The target is the thiamine-binding protein domain-containing protein from Bifidobacterium.

Target sequence: MNESKQINRNAVRQEVPTDPETGKPYINTVAAVAIAPSGVGAELSEYVSQAVAVIRDSGLPNETNAMFTNIEGDLDDVLRVVRDATMKLAEQGYRTGVTLKLDIRPGFSGQLTEKSKLVDELLAE

Starting nanobody, numbered sequentially along the chain: QLQLVESGGGLVQAGGSMRLSCAASRNVYYMIVGWHRQAPGKQRELVAKIYSEDIDYADSVKGRFTISRDNTKNTVYLQMNSLKVEDTAVYYCAAYEKVIMKYYWGQGTQVTVSS

Here is the predicted structure of the unmutated complex.
Amino acid sequence: MNESKQINRNAVRQEVPTDPETGKPYINTVAAVAIAPSGVGAELSEYVSQAVAVIRDSGLPNETNAMFTNIEGDLDDVLRVVRDATMKLAEQGYRTGVTLKLDIRPGFSGQLTEKSKLVDELLAE
Amino acid sequence: QLQLVESGGGLVQAGGSMRLSCAASRNVYYMIVGWHRQAPGKQRELVAKIYSEDIDYADSVKGRFTISRDNTKNTVYLQMNSLKVEDTAVYYCAAYEKVIMKYYWGQGTQVTVSS
Repeated sequence: MNESKQINRNAVRQEVPTDPETGKPYINTVAAVAIAPSGVGAELSEYVSQAVAVIRDSGLPNETNAMFTNIEGDLDDVLRVVRDATMKLAEQGYRTGVTLKLDIRPGFSGQLTEKSKLVDELLAE
Repeated sequence: QLQLVESGGGLVQAGGSMRLSCAASRNVYYMIVGWHRQAPGKQRELVAKIYSEDIDYADSVKGRFTISRDNTKNTVYLQMNSLKVEDTAVYYCAAYEKVIMKYYWGQGTQVTVSS
């Protein structure tokens, strides 16, 4: 019997955990989010701060850098936080721009800090 | 770290009302938060839980108890009306943080319903 080589399409696949309280899959998601209004000129930082505060106050793991505020959580929760942060500006009547990158890695956790922590440990040797 | 502190328990007559509060040390809005109770000699049981817009109640308290929250105070409430002697228990606040799959529990507050 000849077996041809086959591409392992499950090589990066992870077991998807179930959230015990809802019975639904838990889908770990890291998001980079930038939310800003258009047409506010010199007051841009004040308005950006309002949206960022919603993310920072969400209780999800988060960090803010020069370009983005990052958050981690279940996909549903992450999207709700982004929606809520967007609404903070949009419900006041501002034209609002949102840049969103999602890194969805089922079966993972603690991704917001894991790569940085490992690099720090290796550089400290 | 998340700390949960219950308050509002005490002695109340059957048919009365009482409101329990669970103060959280940080925002719990995106967590599953609930009240559990444990009567003497019984297993701890879920009373009510809230997650986003989803609210669940134990059958034994439906129509009498209402769970709610005030996110500006990081506080979850349990309004208990039409109390019965069988509602006597220690009531615990619990939160489930999905992102790290961890449960947090408060110390409990005693509710005693007298006939």

All structures and binding effects described here are predicted by computation, and none was measured in an experiment.

The first mutant changes the nanobody's Glu97 to Asn in CDR3, where the glutamate only grazes target Gly59. The replacement is expected to reduce affinity, so the starting design remains the parent sequence. The mutant cannot be placed reliably on the target, and so faint an original contact does not explain the loss.

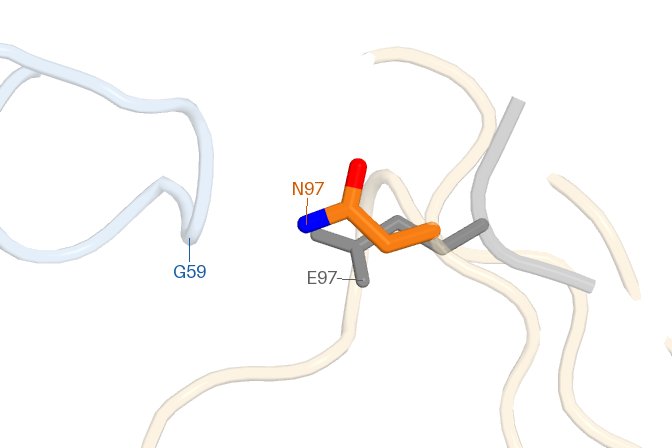
Glu97 to Asn near target Gly59, with the old side chain in gray, the new one in orange and the target in blue. In every panel, a dashed line is a polar contact in that particular model; the text goes by what most predictions agree on, which may be fewer bonds.

Next come Tyr30 to Thr in CDR1, with Lys98 to Asn and Val99 to Ile in CDR3. Tyr30 rests against the target's helical residues Ser58, Arg80 and Val81 and hydrogen-bonds to its Asp84. Lys98 forms salt bridges with target Asp74 and Asp77, while Val99 touches target Pro61, Glu72 and Gly73. This mutant comes out far behind in the prediction and has no dependable binding geometry. Losing the ring and the positive charge is a plausible cause, though the three effects cannot be separated.

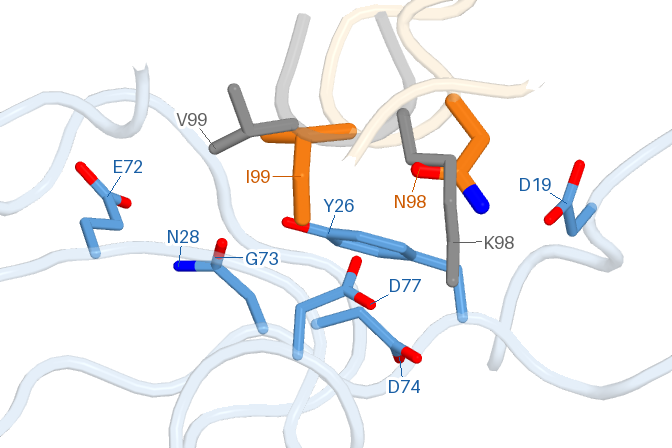
Val99 to Ile and Lys98 to Asn, overlaid on the parent's pose near target Gly73, Asp74 and Asp77.

Tyr30 to Arg alters only the residue lying against those target helices. Predicted affinity falls, and the modelled complex is uncertain. Arginine could in principle pair with target Asp84, but it would also bring positive charge toward target Arg80 and may fit less well than a ring.

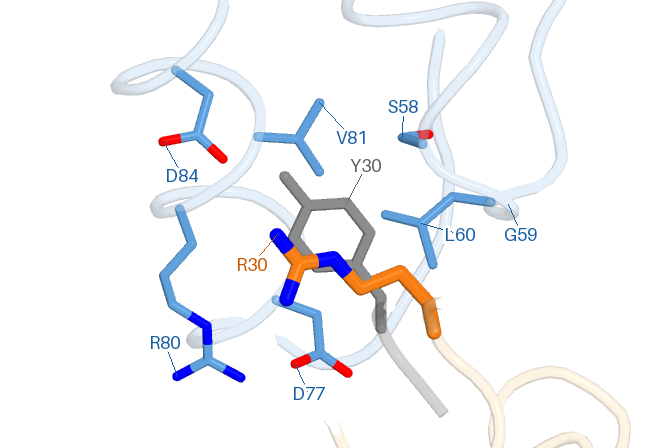
Tyr30 to Arg among target Ser58, Arg80, Val81 and Asp84.

Val99 to Trp replaces the small side chain touching target Pro61, Glu72 and Gly73. It is expected to enhance affinity greatly, and the mutant becomes the parent sequence. The tryptophan lies against Leu60 and Pro61 of a target loop and hydrogen-bonds to the backbone of its Gly59. Indole probably suits this loop because it combines a broad nonpolar face with a hydrogen-bond donor. Elsewhere, binder Glu53 gains a salt bridge to target Arg83, and binder Tyr96 a hydrogen bond to target Asp19.

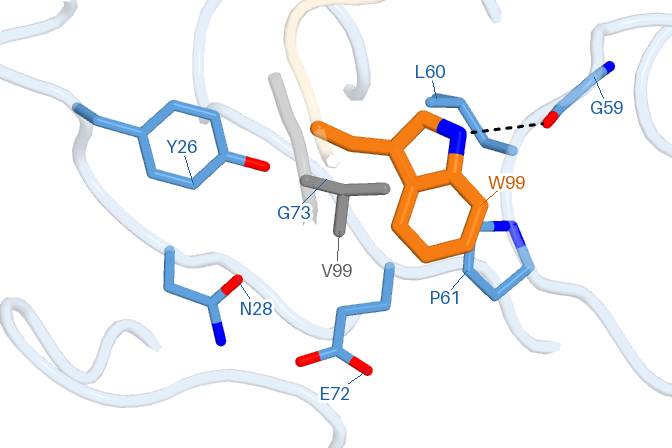
Val99 to Trp beside target Gly59, Leu60 and Pro61.

On this background, Tyr30 to Ser exchanges the ring that meets target Ser58, Arg80, Val81 and Asp84. The prediction puts it far behind, with no trustworthy placement. Serine keeps a hydroxyl but is probably too short to reach target Asp84 or cover the helices.

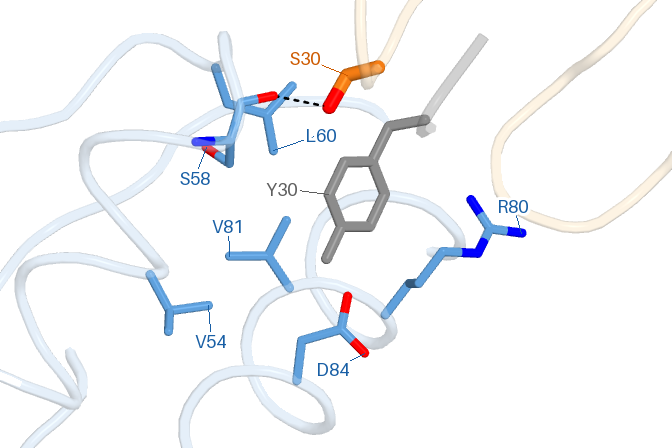
Tyr30 to Ser facing target Ser58, Arg80, Val81 and Asp84.

Another mutant combines Glu53 to Ser in CDR2 with Lys98 to Arg and Met101 to Ile in CDR3. In the parent sequence, Glu53 pairs with target Arg83, Lys98 pairs with target Asp74 and Asp77, and Met101 touches target Pro20. A large drop in affinity is expected. Ser53 makes no lasting contact and Ile101 scarcely reaches the proline, while Arg98 keeps the lysine's salt bridges and adds one to target Asp19. The lost contacts may outweigh that addition, or arginine may itself fit poorly.

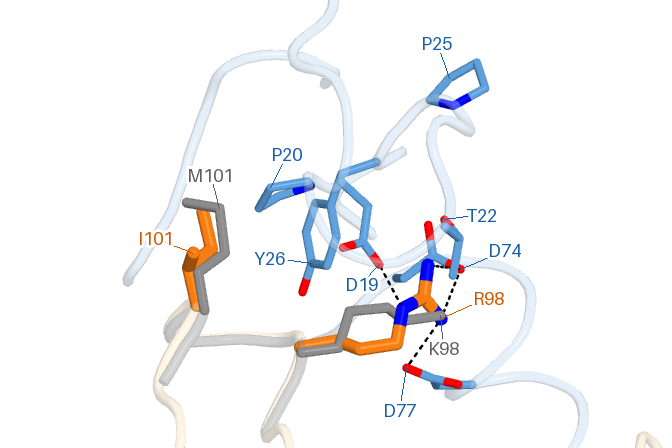
Lys98 to Arg and Met101 to Ile with target Asp19, Pro20, Asp74 and Asp77.

Ser52 to Asp in CDR2 is tested with Ile100 to Asn and Tyr103 to Leu in CDR3. Ser52 hydrogen-bonds to target Arg80 and Tyr103 to target Glu21, whereas Ile100 has no consistent partner. The mutant comes out ahead in the prediction, and all three replacements enter the parent sequence. Asp52 forms salt bridges with target Arg80 and Arg83, while binder Glu53 loses its own. Asn100 still lacks a partner, and Leu103 only brushes target Glu21. The new charge pairing may be responsible, but it is not tested alone.

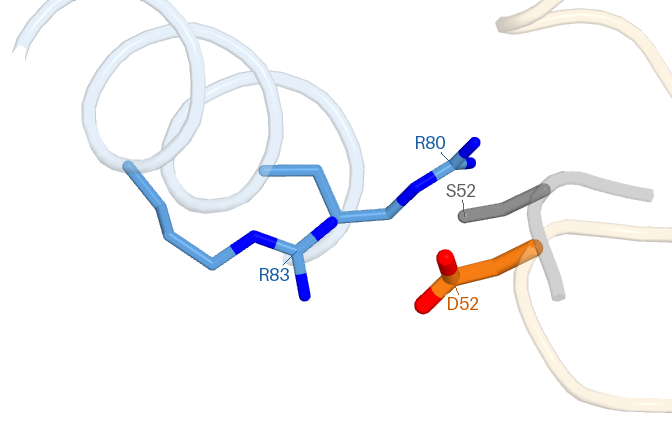
Ser52 to Asp beside target Arg80 and Arg83.

The next combination is Asp52 to Glu, Tyr96 to His and Leu103 to His. Asp52 holds the target arginines, Tyr96 in CDR3 contacts target Asp19 and Glu21, and Leu103 just reaches that same glutamate. Together the replacements are expected to reduce affinity. His96 keeps a hydrogen bond to target Asp19, and His103 makes one to target Glu21. Glu52, however, loses target Arg83 and approaches target Asp76 and Asp77, so repulsion may contribute.

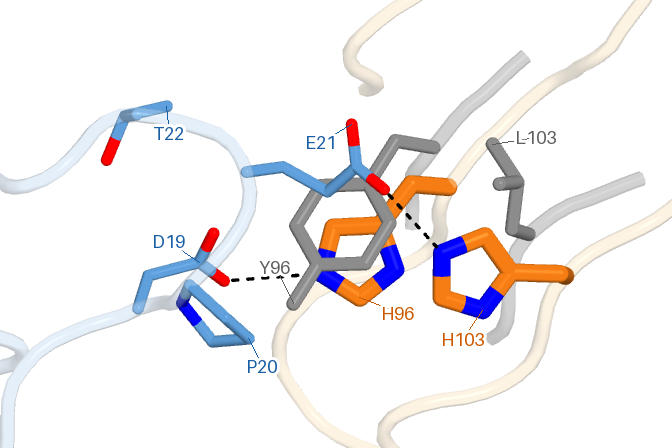
Tyr96 to His and Leu103 to His along target Asp19, Pro20, Glu21 and Thr22.

Ile32 to Val in CDR1 accompanies Lys98 to Arg and Trp99 to Pro. Ile32 skims target Thr22, Lys98 bridges target Asp74 and Asp77, and Trp99 engages the target's Gly59 to Pro61 loop. In the prediction this mutant trails the parent sequence. Val32 remains marginal, and Arg98 again adds target Asp19. Pro99 stays against the loop but cannot donate the hydrogen bond to its backbone, which could account for part of the loss.

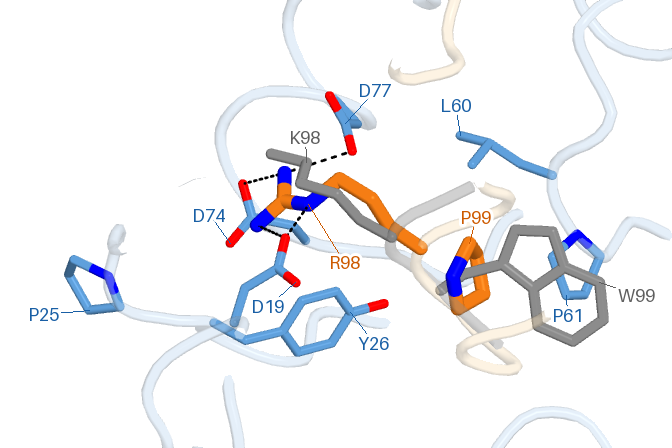
Lys98 to Arg and Trp99 to Pro near target Asp19, Leu60, Pro61, Asp74 and Asp77.

Tyr30 to Asn, Tyr51 to Phe and Lys98 to Ser are made together. Tyr30 covers the target helices, Tyr51 in CDR2 hydrogen-bonds to target Asp77 and Arg80, and Lys98 pairs with the target aspartates. Affinity is predicted to fall sharply. No reliable complex emerges, possibly because helix coverage and charge pairing are removed at once.

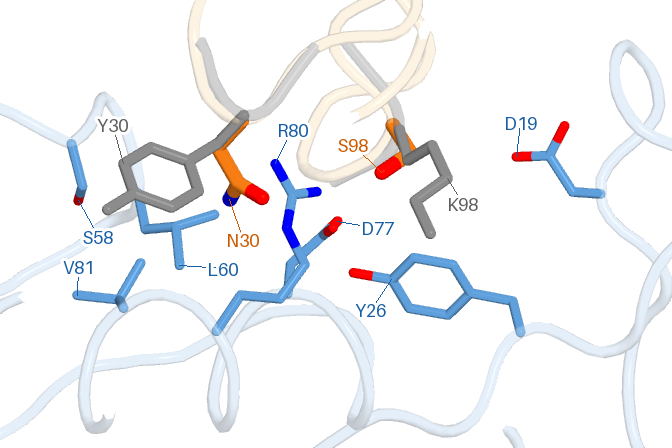
Lys98 to Ser and Tyr30 to Asn, overlaid on the parent's pose near target Ser58, Asp77, Arg80 and Val81.

Lys98 to Phe changes only the partner of target Asp74 and Asp77. It lands far behind in the prediction, and its position on the target is unresolved. A nonpolar ring cannot compensate these carboxylates, which suggests that this acidic patch needs a positive charge.

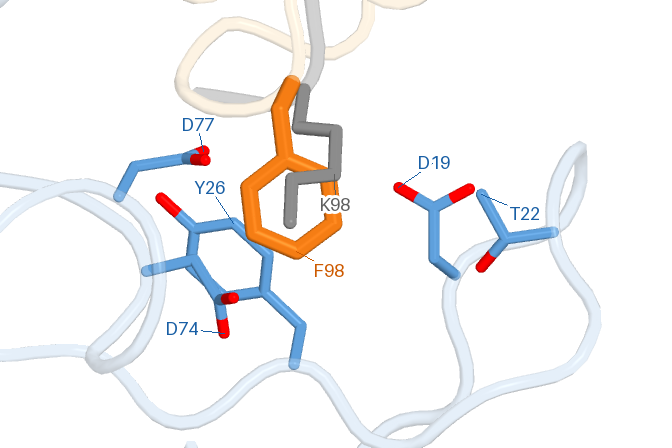
Lys98 to Phe, overlaid on the parent's pose near target Tyr26, Asp74 and Asp77.

Asp52 to Tyr replaces the acid paired with target Arg80 and Arg83. The change is expected to enhance affinity and joins the parent sequence. Tyr52 lies along target Arg80 and hydrogen-bonds to target Asp77, while that arginine gains a hydrogen bond with binder Tyr29 and a salt bridge with binder Glu53. On a helix carrying both charges, a neutral polar ring may fit better than an acid.

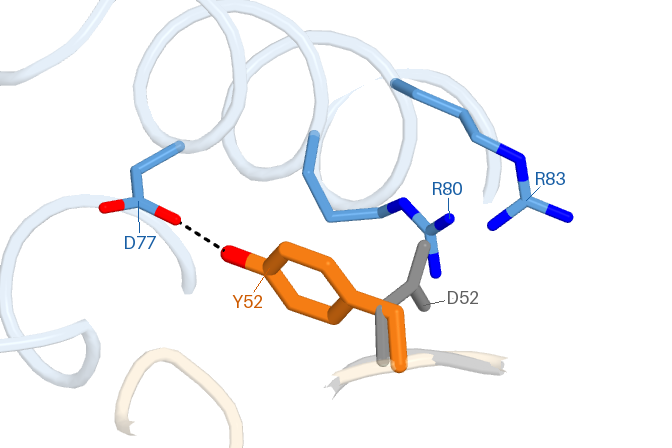
Asp52 to Tyr with target Asp77, Arg80 and Arg83.

Glu53 to Thr alters the residue now paired with target Arg80. Predicted affinity is essentially unchanged, and the parent sequence keeps Glu53. Threonine finds no stable contact, and binder Tyr29 loses its hydrogen bond too, so these interactions appear to add little.

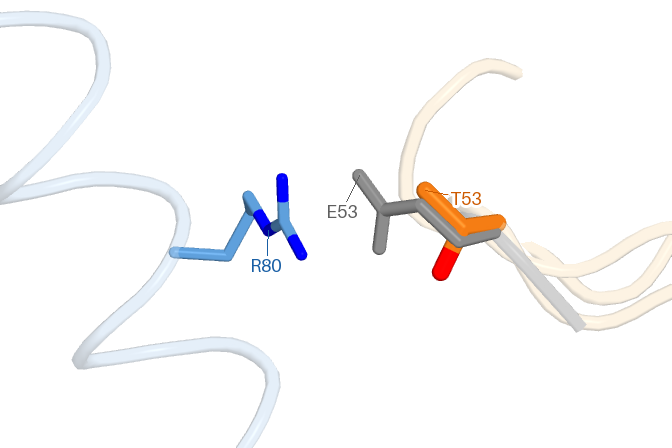
Glu53 to Thr near target Arg80.

Tyr29 to Trp and Tyr30 to Phe in CDR1 are combined with Tyr51 to Phe. These tyrosines hydrogen-bond to target Arg80, Asp84 and Asp77, respectively. The mutant is expected to reduce affinity substantially. All those bonds disappear: Trp29 has no persistent contact, Phe30 retains only target Ser58 and Val81, and Phe51 hardly meets target Asp77. Aromatic rings alone seem insufficient, though no single replacement can be blamed.

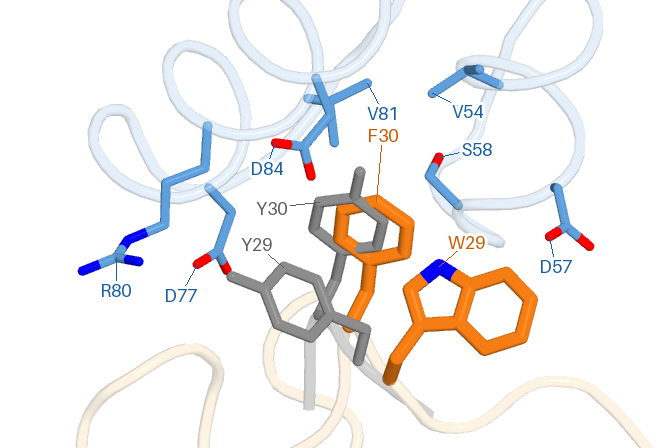
Tyr30 to Phe and Tyr29 to Trp facing target Ser58, Arg80, Val81 and Asp84.

Tyr51 to Asn changes just the tyrosine at that position, which bonds to target Asp77. The prediction is about level, and Tyr51 stays. Asn51 makes no sustained contact, so the bond looks dispensable. This points toward positions 29 and 30 as the likelier source of the preceding loss.

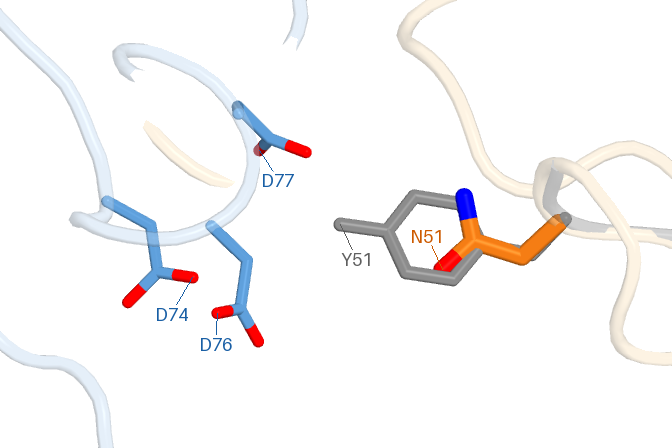
Tyr51 to Asn near target Asp74, Asp76 and Asp77.

Glu97 to His revisits the residue at the fringe of target Gly59. It comes out behind in the prediction, although histidine sits more closely against the glycine. The contacts do not explain this. Both Asn and His remove a negative charge, which might matter for the shape of CDR3.

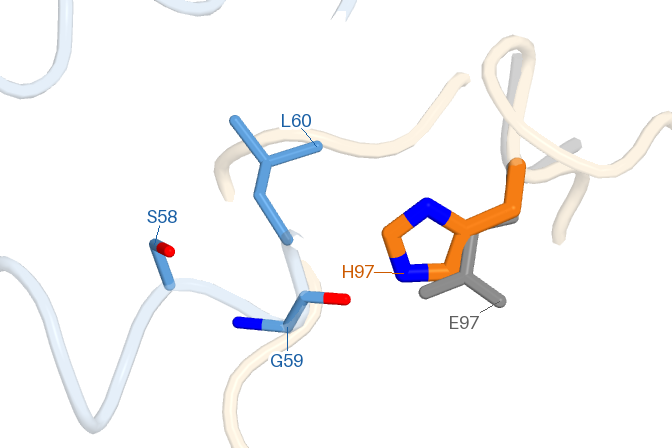
Glu97 to His beside target Ser58, Gly59 and Leu60.

Arg26 to His changes a CDR1 residue that lightly touches target Gly59. No appreciable change in affinity is expected, and Arg26 is retained. Histidine has no regular partner on the target, consistent with a peripheral position.

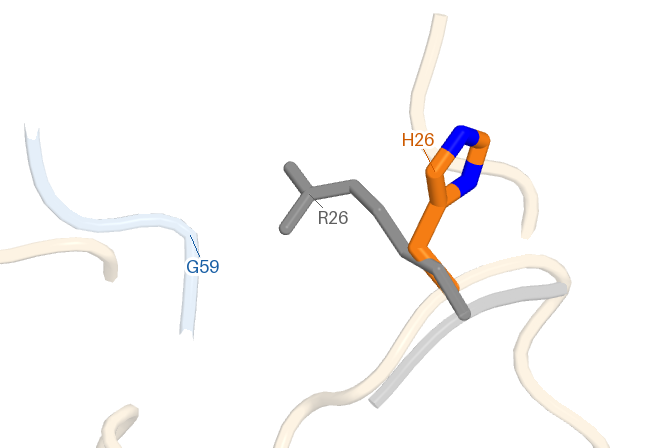
Arg26 to His near target Gly59.

The best design overall carries Ser52 to Tyr, Val99 to Trp, Ile100 to Asn and Tyr103 to Leu. It comes out far ahead of the start in the prediction, with a confidently modelled interface.

Final sequence: QLQLVESGGGLVQAGGSMRLSCAASRNVYYMIVGWHRQAPGKQRELVAKIYYEDIDYADSVKGRFTISRDNTKNTVYLQMNSLKVEDTAVYYCAAYEKWNMKLYWGQGTQVTVSS

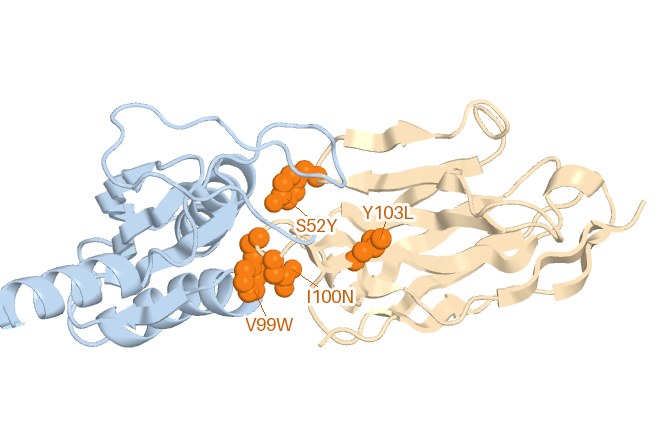
The final complex, with the target in pale blue, the nanobody in pale orange and side chains that differ from the start as orange spheres.

Against this target, the predictions favor an interface built on binder positions 30, 98 and 99. Position 30 calls for tyrosine, whose ring covers the helices while its hydroxyl reaches target Asp84. Position 98 calls for lysine against target Asp74 and Asp77, with arginine tested only in combinations that fall behind. Position 99 does best with tryptophan, which covers target Pro61 and bonds to the nearby backbone. Tyrosine at 52 adds support along target Arg80, and Glu97 is worth keeping despite its minimal contact. Positions 26, 51 and 53 each tolerate the single replacement tried.

The predictions argue against small or positive residues at 30, a nonpolar ring at 98, and replacing Tyr29 and Tyr30 together. They also give some reason to avoid a long acidic side chain at 52, where it approaches the target's own aspartates.